# Fitting a minibinder to a ribonuclease P protein

How does a small helical protein fit a surface that is oily in one spot and charged in the next? This site on the ribonuclease P protein component from Prochlorococcus marinus mixes aromatic rings, arginines, an acidic side chain and polar loops. Covering nonpolar surface can pay, but any polar group that loses its water in the process needs a new partner.

Target sequence: MVLPKHMRLKGHRCFDFIYKEGSRFYSSSMVLRVTDANKKPQVKGKQSKTRHSIKCAISISNKVSKKSVTRNKLRRLFHHHLSLRLSNMACDNEIWAFISLKPSCMKNPDSTLLKECDKLLTKAGITK

Starting binder, 64 residues: SDKDRNEFLMARLQHFLDEGPDVPRREFRRSVDEAIEWIRRTSRNPDLVREATRMAREALRRHQ

Here is the predicted structure of the unmutated complex.
Amino acid sequence: MVLPKHMRLKGHRCFDFIYKEGSRFYSSSMVLRVTDANKKPQVKGKQSKTRHSIKCAISISNKVSKKSVTRNKLRRLFHHHLSLRLSNMACDNEIWAFISLKPSCMKNPDSTLLKECDKLLTKAGITK
Amino acid sequence: SDKDRNEFLMARLQHFLDEGPDVPRREFRRSVDEAIEWIRRTSRNPDLVREATRMAREALRRHQ
């Protein structure tokens, strides 16, 4: 129900990079922001070709629900889904993905939200 | 746009607030303080900073 450690986005600096450099993909219920982490300036001047899993995070607005129990339930639903879809993917570059649910997501059942998520992942080139 | 930036800033904050139960209080407070400081530096909306601060205080109060 939680993302494996190797799939978790860590630290505040990655989110700044995602905002500045990331591509945005929208649906009625959520926004997906995606970037190739290798776009970052490298202090050493070399890119690593190490294979990586995709790293991700999800945010559920307090405007979706003021109750942390409700937000945590959605967070766990998406963590489980993302883990199933993405944990076995090996990428040439490290990909960072950040999903934000909008208040409008409450108009949709869970299965519809997960289908929206999958469509955005396909649009972003993360999944086929 | 200012709206898109503000939405991202609040989504980022909410992510860290919701991870709070999974981390020690000291680490949680540090992460939240960093998120608020980033909002203060990058937002032109003082109402957003007040809202973010209020959200952080409530989350810290609920953290053991």

All structures and outcomes here are computed predictions, with no laboratory measurement behind them. Every mutation is in the binder, and each mutant is built from and compared with the working design, the best one up to that point.

## The binder's first helix

What happens when p.Gln14Arg adds a positive charge to the first helix? Predicted binding is greatly reduced. Binder Gln14 rests against Ser61 in a target loop, whereas the mutant cannot be placed on the target with confidence. Repulsion from nearby target Arg71 is a possible cause, but there is no reliable structure to check it against.

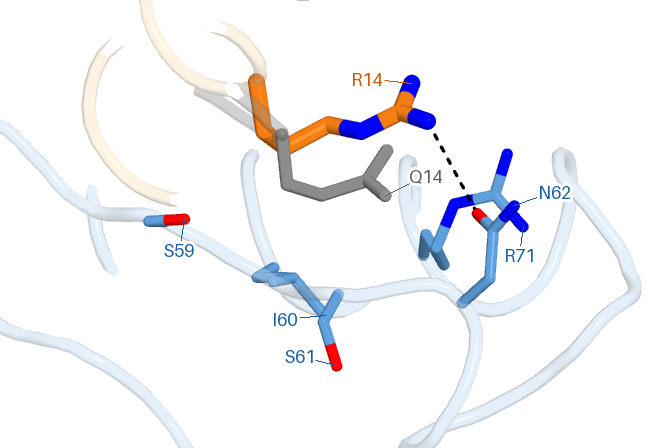
The p.Gln14Arg site with target Ser61, Asn62 and Arg71, showing the old side chain in gray, the new one in orange and target residues in blue. Throughout, dashed lines are the polar contacts of just the one model drawn; some don't hold up in repeat predictions, and the text doesn't count them.

How does the larger ring of p.Phe16Trp fare? Predicted affinity is much lower. Binder Phe16 lies against His12 and Phe15 of a target helix, and with tryptophan the model finds no convincing arrangement of the complex. The double ring may be the wrong shape for this space.

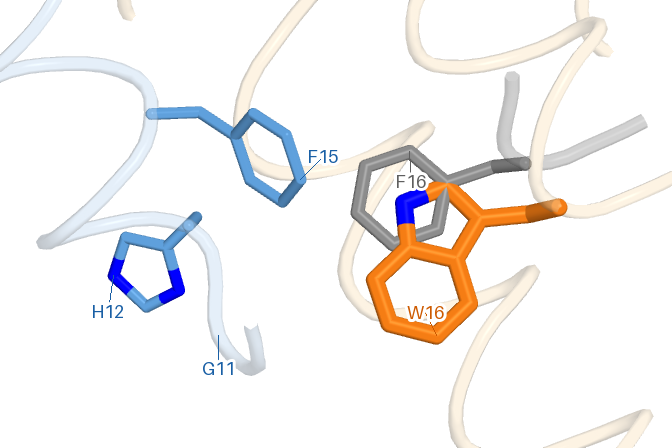
The p.Phe16Trp site with target Gly11, His12 and Phe15.

What does p.Phe8Leu, an exchange of one hydrophobic side chain for another, do? It comes out far behind in the prediction. Binder Phe8 nestles among target Phe15, Tyr19, Arg33 and Phe98, while the leucine mutant has no dependable binding mode. This largely aromatic pocket probably calls for a broad, flat ring, which leucine cannot supply.

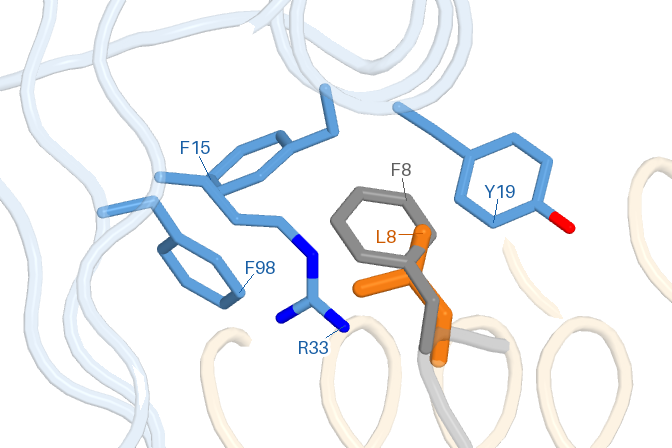
The p.Phe8Leu site with target Phe15, Tyr19, Arg33 and Phe98.

What follows from changing the first and second helices together with p.Arg12Tyr/p.Ser31Val? Predicted binding is weaker. Binder Arg12 hydrogen-bonds to target His12 and forms a salt bridge with target Asp16. Tyrosine still leans on target His12 and Phe15 but makes neither polar link. Binder Ser31 has a backbone hydrogen bond to target His12, whereas valine has no lasting contact. Either mutation could be responsible.

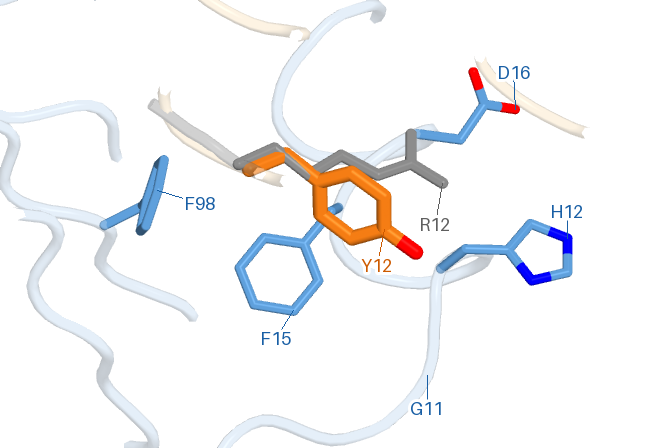
The p.Arg12Tyr site with target His12, Phe15 and Asp16.

How does the pair p.Phe8Leu/p.Ala11Lys compare? Predicted binding is sharply reduced. Binder Ala11 sits against target Phe98 and hydrogen-bonds through its backbone to target Ser59, right beside the pocket that binder Phe8 fills. The mutant's placement is too uncertain to describe. Because leucine alone already costs so much, this says little about lysine, except that it brings no rescue.

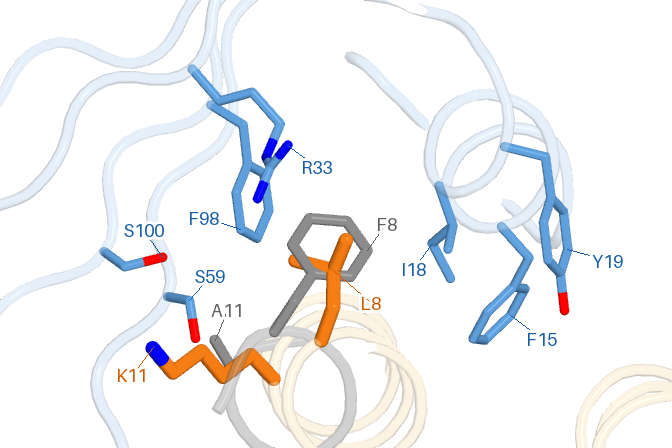
The p.Phe8Leu/p.Ala11Lys sites with target Phe15, Tyr19, Ser59 and Phe98.

## The binder's second and third helices

What is the effect of extending a second-helix side chain with p.Ala35Leu? Predicted binding is essentially unchanged. Binder Ala35 only grazes target His12, and leucine packs properly against it. However, binder Phe16 loses its hold on target His12 and Phe15, and the backbone bond from binder Ser31 disappears. Gains and losses may cancel, and the alanine stays.

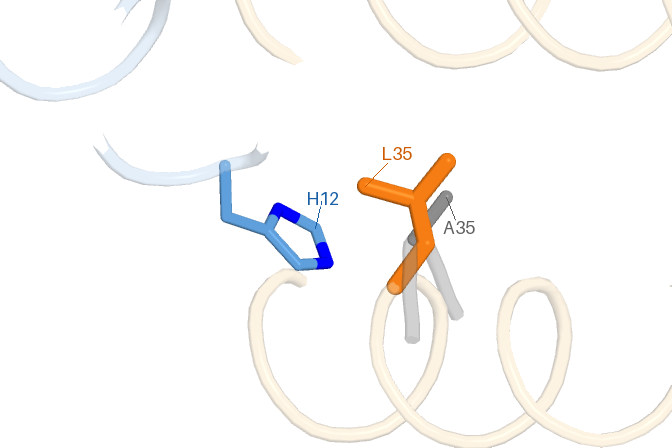
The p.Ala35Leu site with target His12.

Where does p.Met55Pro, in the third helix, leave the design? It leaves it far behind in the prediction. Binder Met55 touches target Asn62, and the proline mutant yields no trustworthy complex. Proline lacks the amide hydrogen that a helix uses for backbone bonding, so the damage may lie more in the binder's fold than in that contact.

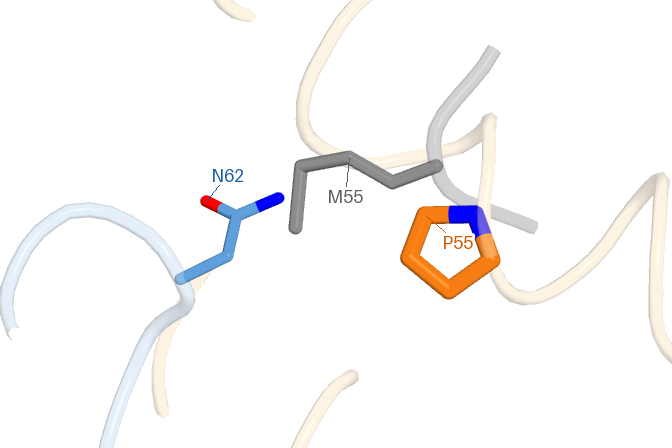
The p.Met55Pro site with target Asn62.

What comes of adding a negative charge to the second helix with p.Ser31Asp? Predicted binding is improved, and this mutant becomes the working design. Serine and aspartate make the same backbone hydrogen bond to target His12, so the contacts do not explain the gain. An acid may simply suit the surroundings of a target so rich in lysine and arginine.

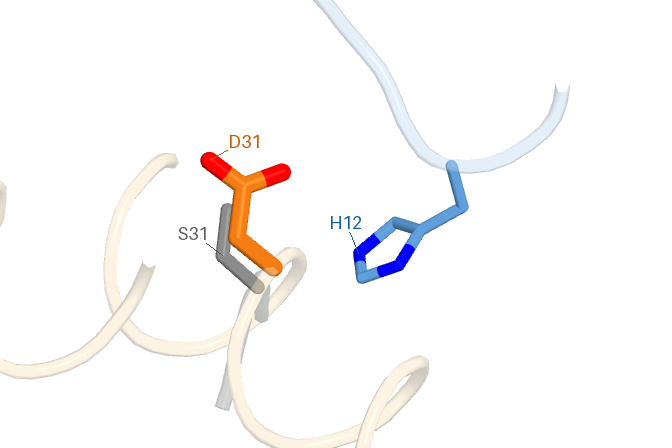
The p.Ser31Asp site with target His12.

## Around target His12 and Tyr19

How does a ring in place of an acid, p.Glu34Tyr, perform? Predicted affinity is much lower. Binder Glu34 lies against target His12, but tyrosine settles on target Asp16 instead. Binder Arg12 and Asp31 lose their hydrogen bonds to target His12, and binder Phe16 loses its packing there. New contacts from binder Glu19 and Asp22 suggest that the binder has shifted, without making up the loss.

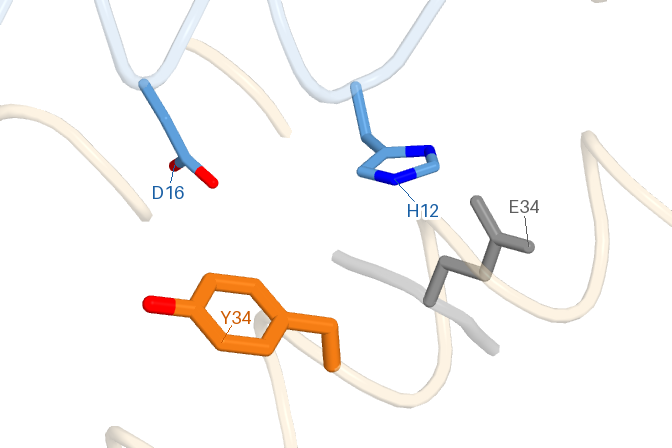
The p.Glu34Tyr site with target His12 and Asp16.

What difference does the added hydroxyl of p.Phe16Tyr make? Predicted binding is reduced. Tyrosine keeps the contact that binder Phe16 has with target Phe15 but gives up the one with target His12. Binder Arg12 and Asp31 also let go of that histidine. As with tryptophan, a ring larger and more polar than phenylalanine's appears to fit poorly.

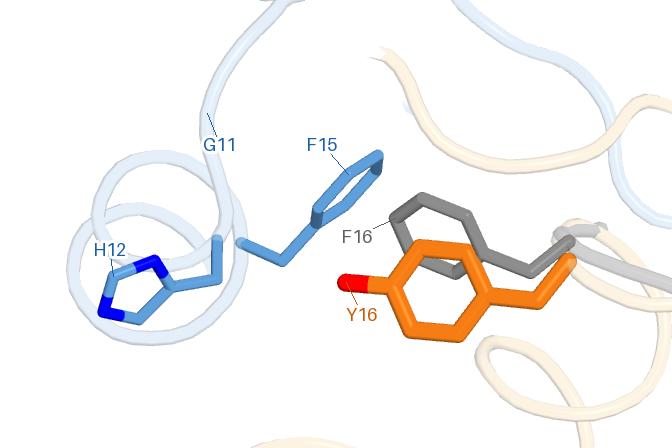
The p.Phe16Tyr site with target Gly11, His12 and Phe15.

What happens when p.Asp4Asn removes a charge near the start of the first helix? Predicted binding is far weaker. Binder Asp4 forms salt bridges with Arg24 and Arg33 on the target's strands, while asparagine merely brushes target Tyr19 and Arg33. Further along, binder Arg12 loses its polar links to target His12 and Asp16. Since the two side chains are nearly the same size, charge is probably what holds this end of the helix.

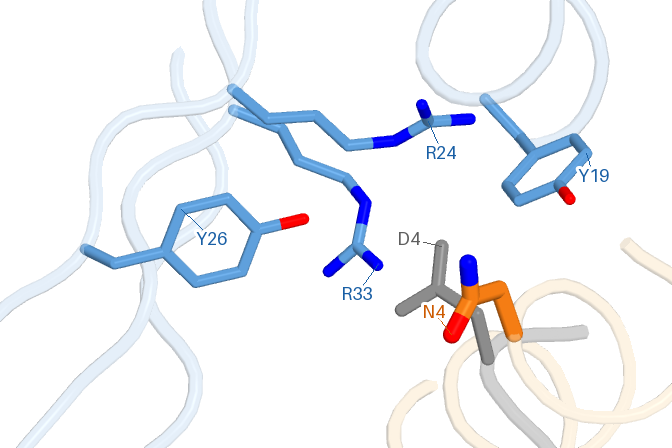
The p.Asp4Asn site with target Tyr19, Arg24 and Arg33.

## The middle of the first helix

How does p.His15Phe, trading a polar ring for a nonpolar one, turn out? Predicted affinity is higher, and the mutation joins Asp31 in the working design. Both rings pack against target Phe15 and Ala57, and neighboring binder Phe16 now also reaches target Gly11. With the direct partners unchanged, a reasonable inference is that phenylalanine suits this oily patch because it has no polar atoms to strip of water.

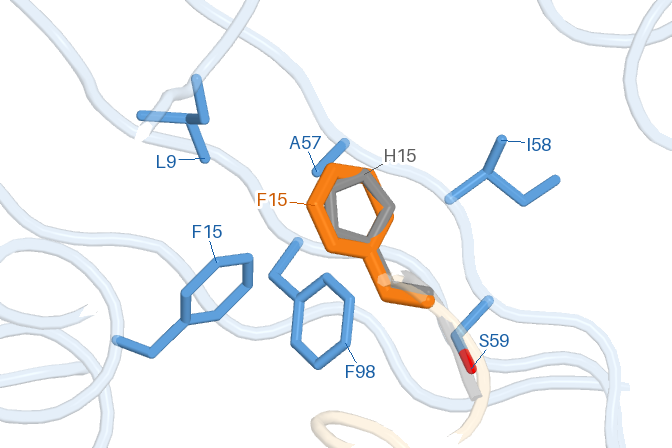
The p.His15Phe site with target Phe15, Ala57 and Phe98.

What does the combination p.Gln14Trp/p.Asp31Asn do? It comes out behind in the prediction. Binder Gln14 only skims the target in the working design, whereas tryptophan lies across target Ser61, Asn62 and Arg71. Asparagine keeps the backbone bond to target His12 but lacks the charge of binder Asp31, and a salt bridge from binder Glu19 to target Arg75 is lost. The two mutations cannot be judged separately, but the extra packing does not deliver a net gain.

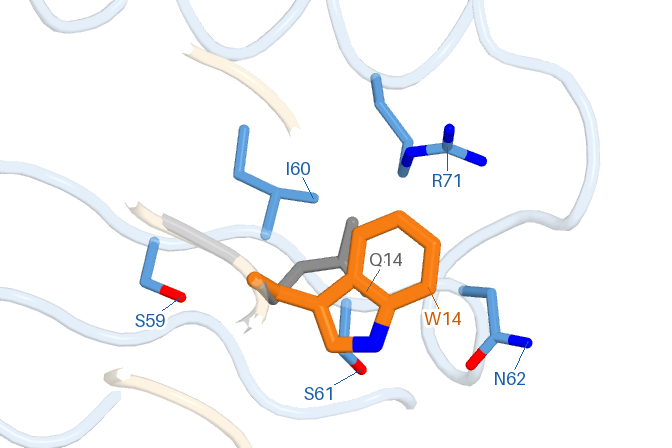
The p.Gln14Trp site with target Ser61, Asn62 and Arg71.

How does the flexible chain of p.Phe16Met compare with the ring? Predicted binding is weaker. Binder Phe16 covers target Gly11, His12 and Phe15, while methionine makes no consistent contact. The salt bridge from binder Arg12 and the backbone bond from binder Asp31 also go. Taken with tryptophan and tyrosine, this suggests that the position needs phenylalanine's particular shape as well as its hydrophobicity.

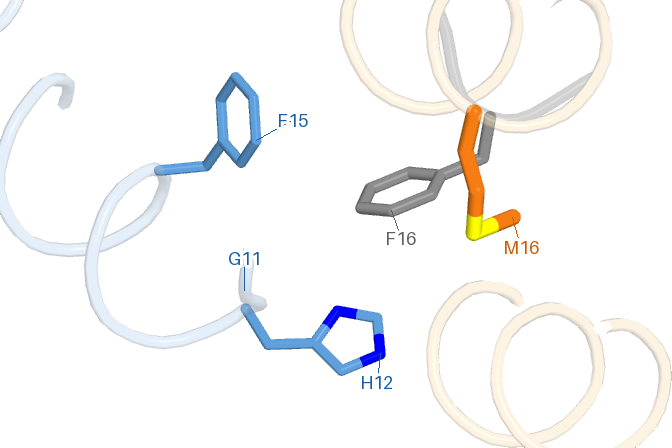
The p.Phe16Met site with target Gly11, His12 and Phe15.

What is the result of the modest enlargement p.Ala11Val? Predicted binding is greatly reduced. Valine preserves alanine's backbone bond to target Ser59 and its contact with target Phe98, and adds one with target Ser100. Yet binder Asp4 loses its salt bridge to target Arg24, and binder Arg12 parts from target His12. The branched side chain may act as a wedge that tilts the helix.

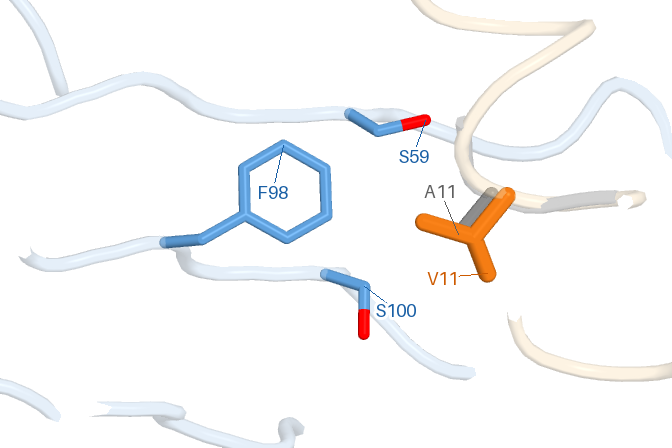
The p.Ala11Val site with target Ser59, Phe98 and Ser100.

How does the design respond to p.Arg12Tyr/p.Phe15His? Predicted affinity is lower. Tyrosine again packs on target His12 and Phe15 without arginine's hydrogen bond and salt bridge. Histidine touches more of the target than phenylalanine does and hydrogen-bonds to the backbone of target Ile58, but binder Phe16 loses its packing. Since this pair undoes an earlier gain at binder position 15, the loss cannot be pinned on tyrosine alone.

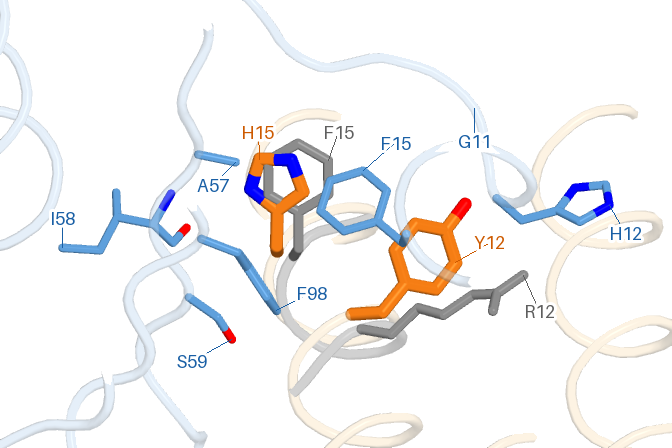
The p.Arg12Tyr/p.Phe15His sites with target His12, Phe15, Ala57 and Ile58.

## The face bearing target Asp16 and Tyr19

What happens when p.Glu34Tyr/p.Trp38Phe changes side chains a turn apart on the second helix? Predicted binding is stronger, and both mutations enter the working design. Binder Tyr34 keeps glutamate's contact with target His12 while also packing against target Asp16 and hydrogen-bonding to it. Binder Phe38 touches target Asp16, as tryptophan does, and reaches target Tyr19 too, as does binder Thr42.

Tyrosine alone fares very poorly in the earlier mutant, so the smaller ring at position 38 may make room for it. That remains an inference, because Phe38 is never tested alone and binder position 15 has also changed in between.

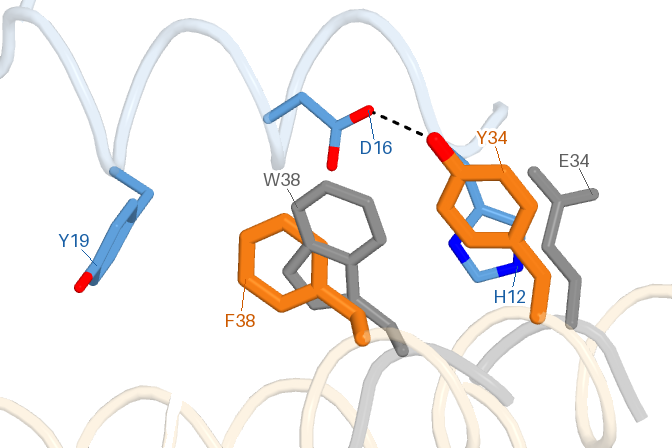
The p.Glu34Tyr/p.Trp38Phe sites with target His12, Asp16 and Tyr19.

How does an acid in place of a ring, p.Phe8Asp, fare? It falls far behind in the prediction. Aspartate forms salt bridges with target Arg24 and Arg33 and still touches target Tyr19, but it abandons target Phe15 and Phe98. Binder Arg12 also loses its hydrogen bond to the target His12 side chain and its salt bridge to target Asp16. As with leucine, the likely trouble is an underfilled aromatic pocket, for which new charge pairs do not compensate.

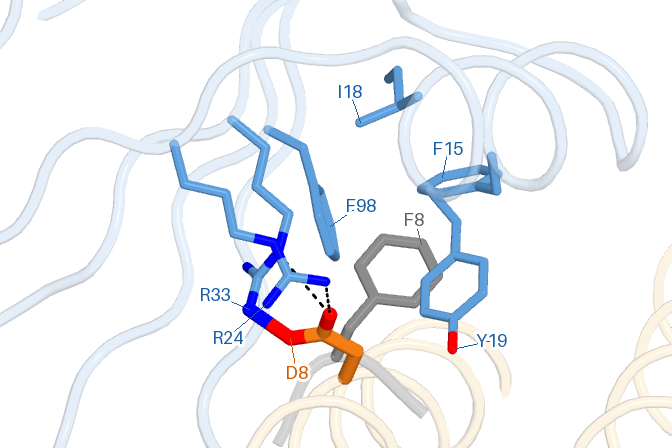
The p.Phe8Asp site with target Phe15, Tyr19, Arg24, Arg33 and Phe98.

## What this target wants

The best design overall carries p.His15Phe/p.Ser31Asp/p.Glu34Tyr/p.Trp38Phe. Its modelled interface is confident, and its predicted binding is much stronger than that of the starting binder.

Final binder: SDKDRNEFLMARLQFFLDEGPDVPRREFRRDVDYAIEFIRRTSRNPDLVREATRMAREALRRHQ

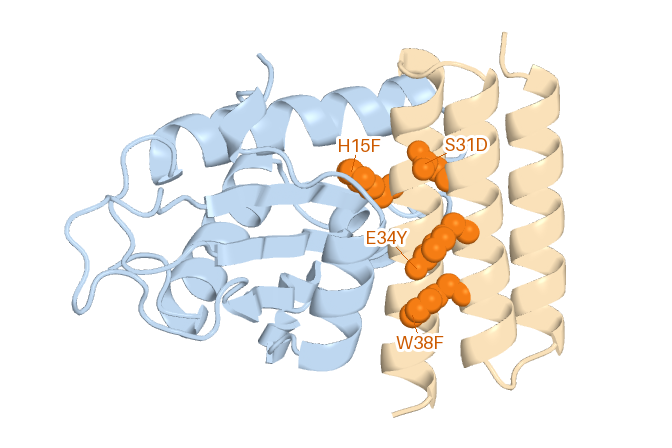
The whole final complex, with the target in pale blue, the binder in pale orange and side chains that differ from the start as orange spheres.

The predictions favor a first helix that presents phenylalanines at binder positions 8, 15 and 16, all around target Phe15. Position 8 fills the pocket shared with target Tyr19 and Phe98, position 15 covers target Ala57, and position 16 meets target His12. Small Ala11 appears to let this helix sit close to the target's strands.

Around that core, they favor matched charges. Binder Asp4 pairs with target Arg24, and its charge appears essential. Binder Arg12 links to target His12 and Asp16, though it is only ever replaced alongside another mutation. Binder Asp18 and Glu19 pair with target Arg71 and Arg75, but their importance is untested. On the second helix, the preference is for Asp31 near target His12 and for Tyr34 together with Phe38 across target Asp16 and Tyr19.

The predictions argue against leucine or aspartate at binder position 8, added bulk at 11, arginine at 14, and tryptophan, tyrosine or methionine at 16. They also disfavor Tyr34 beside Trp38 and proline at 55. Above all, they favor keeping the aromatic core and the links to target His12 intact over collecting new contacts elsewhere.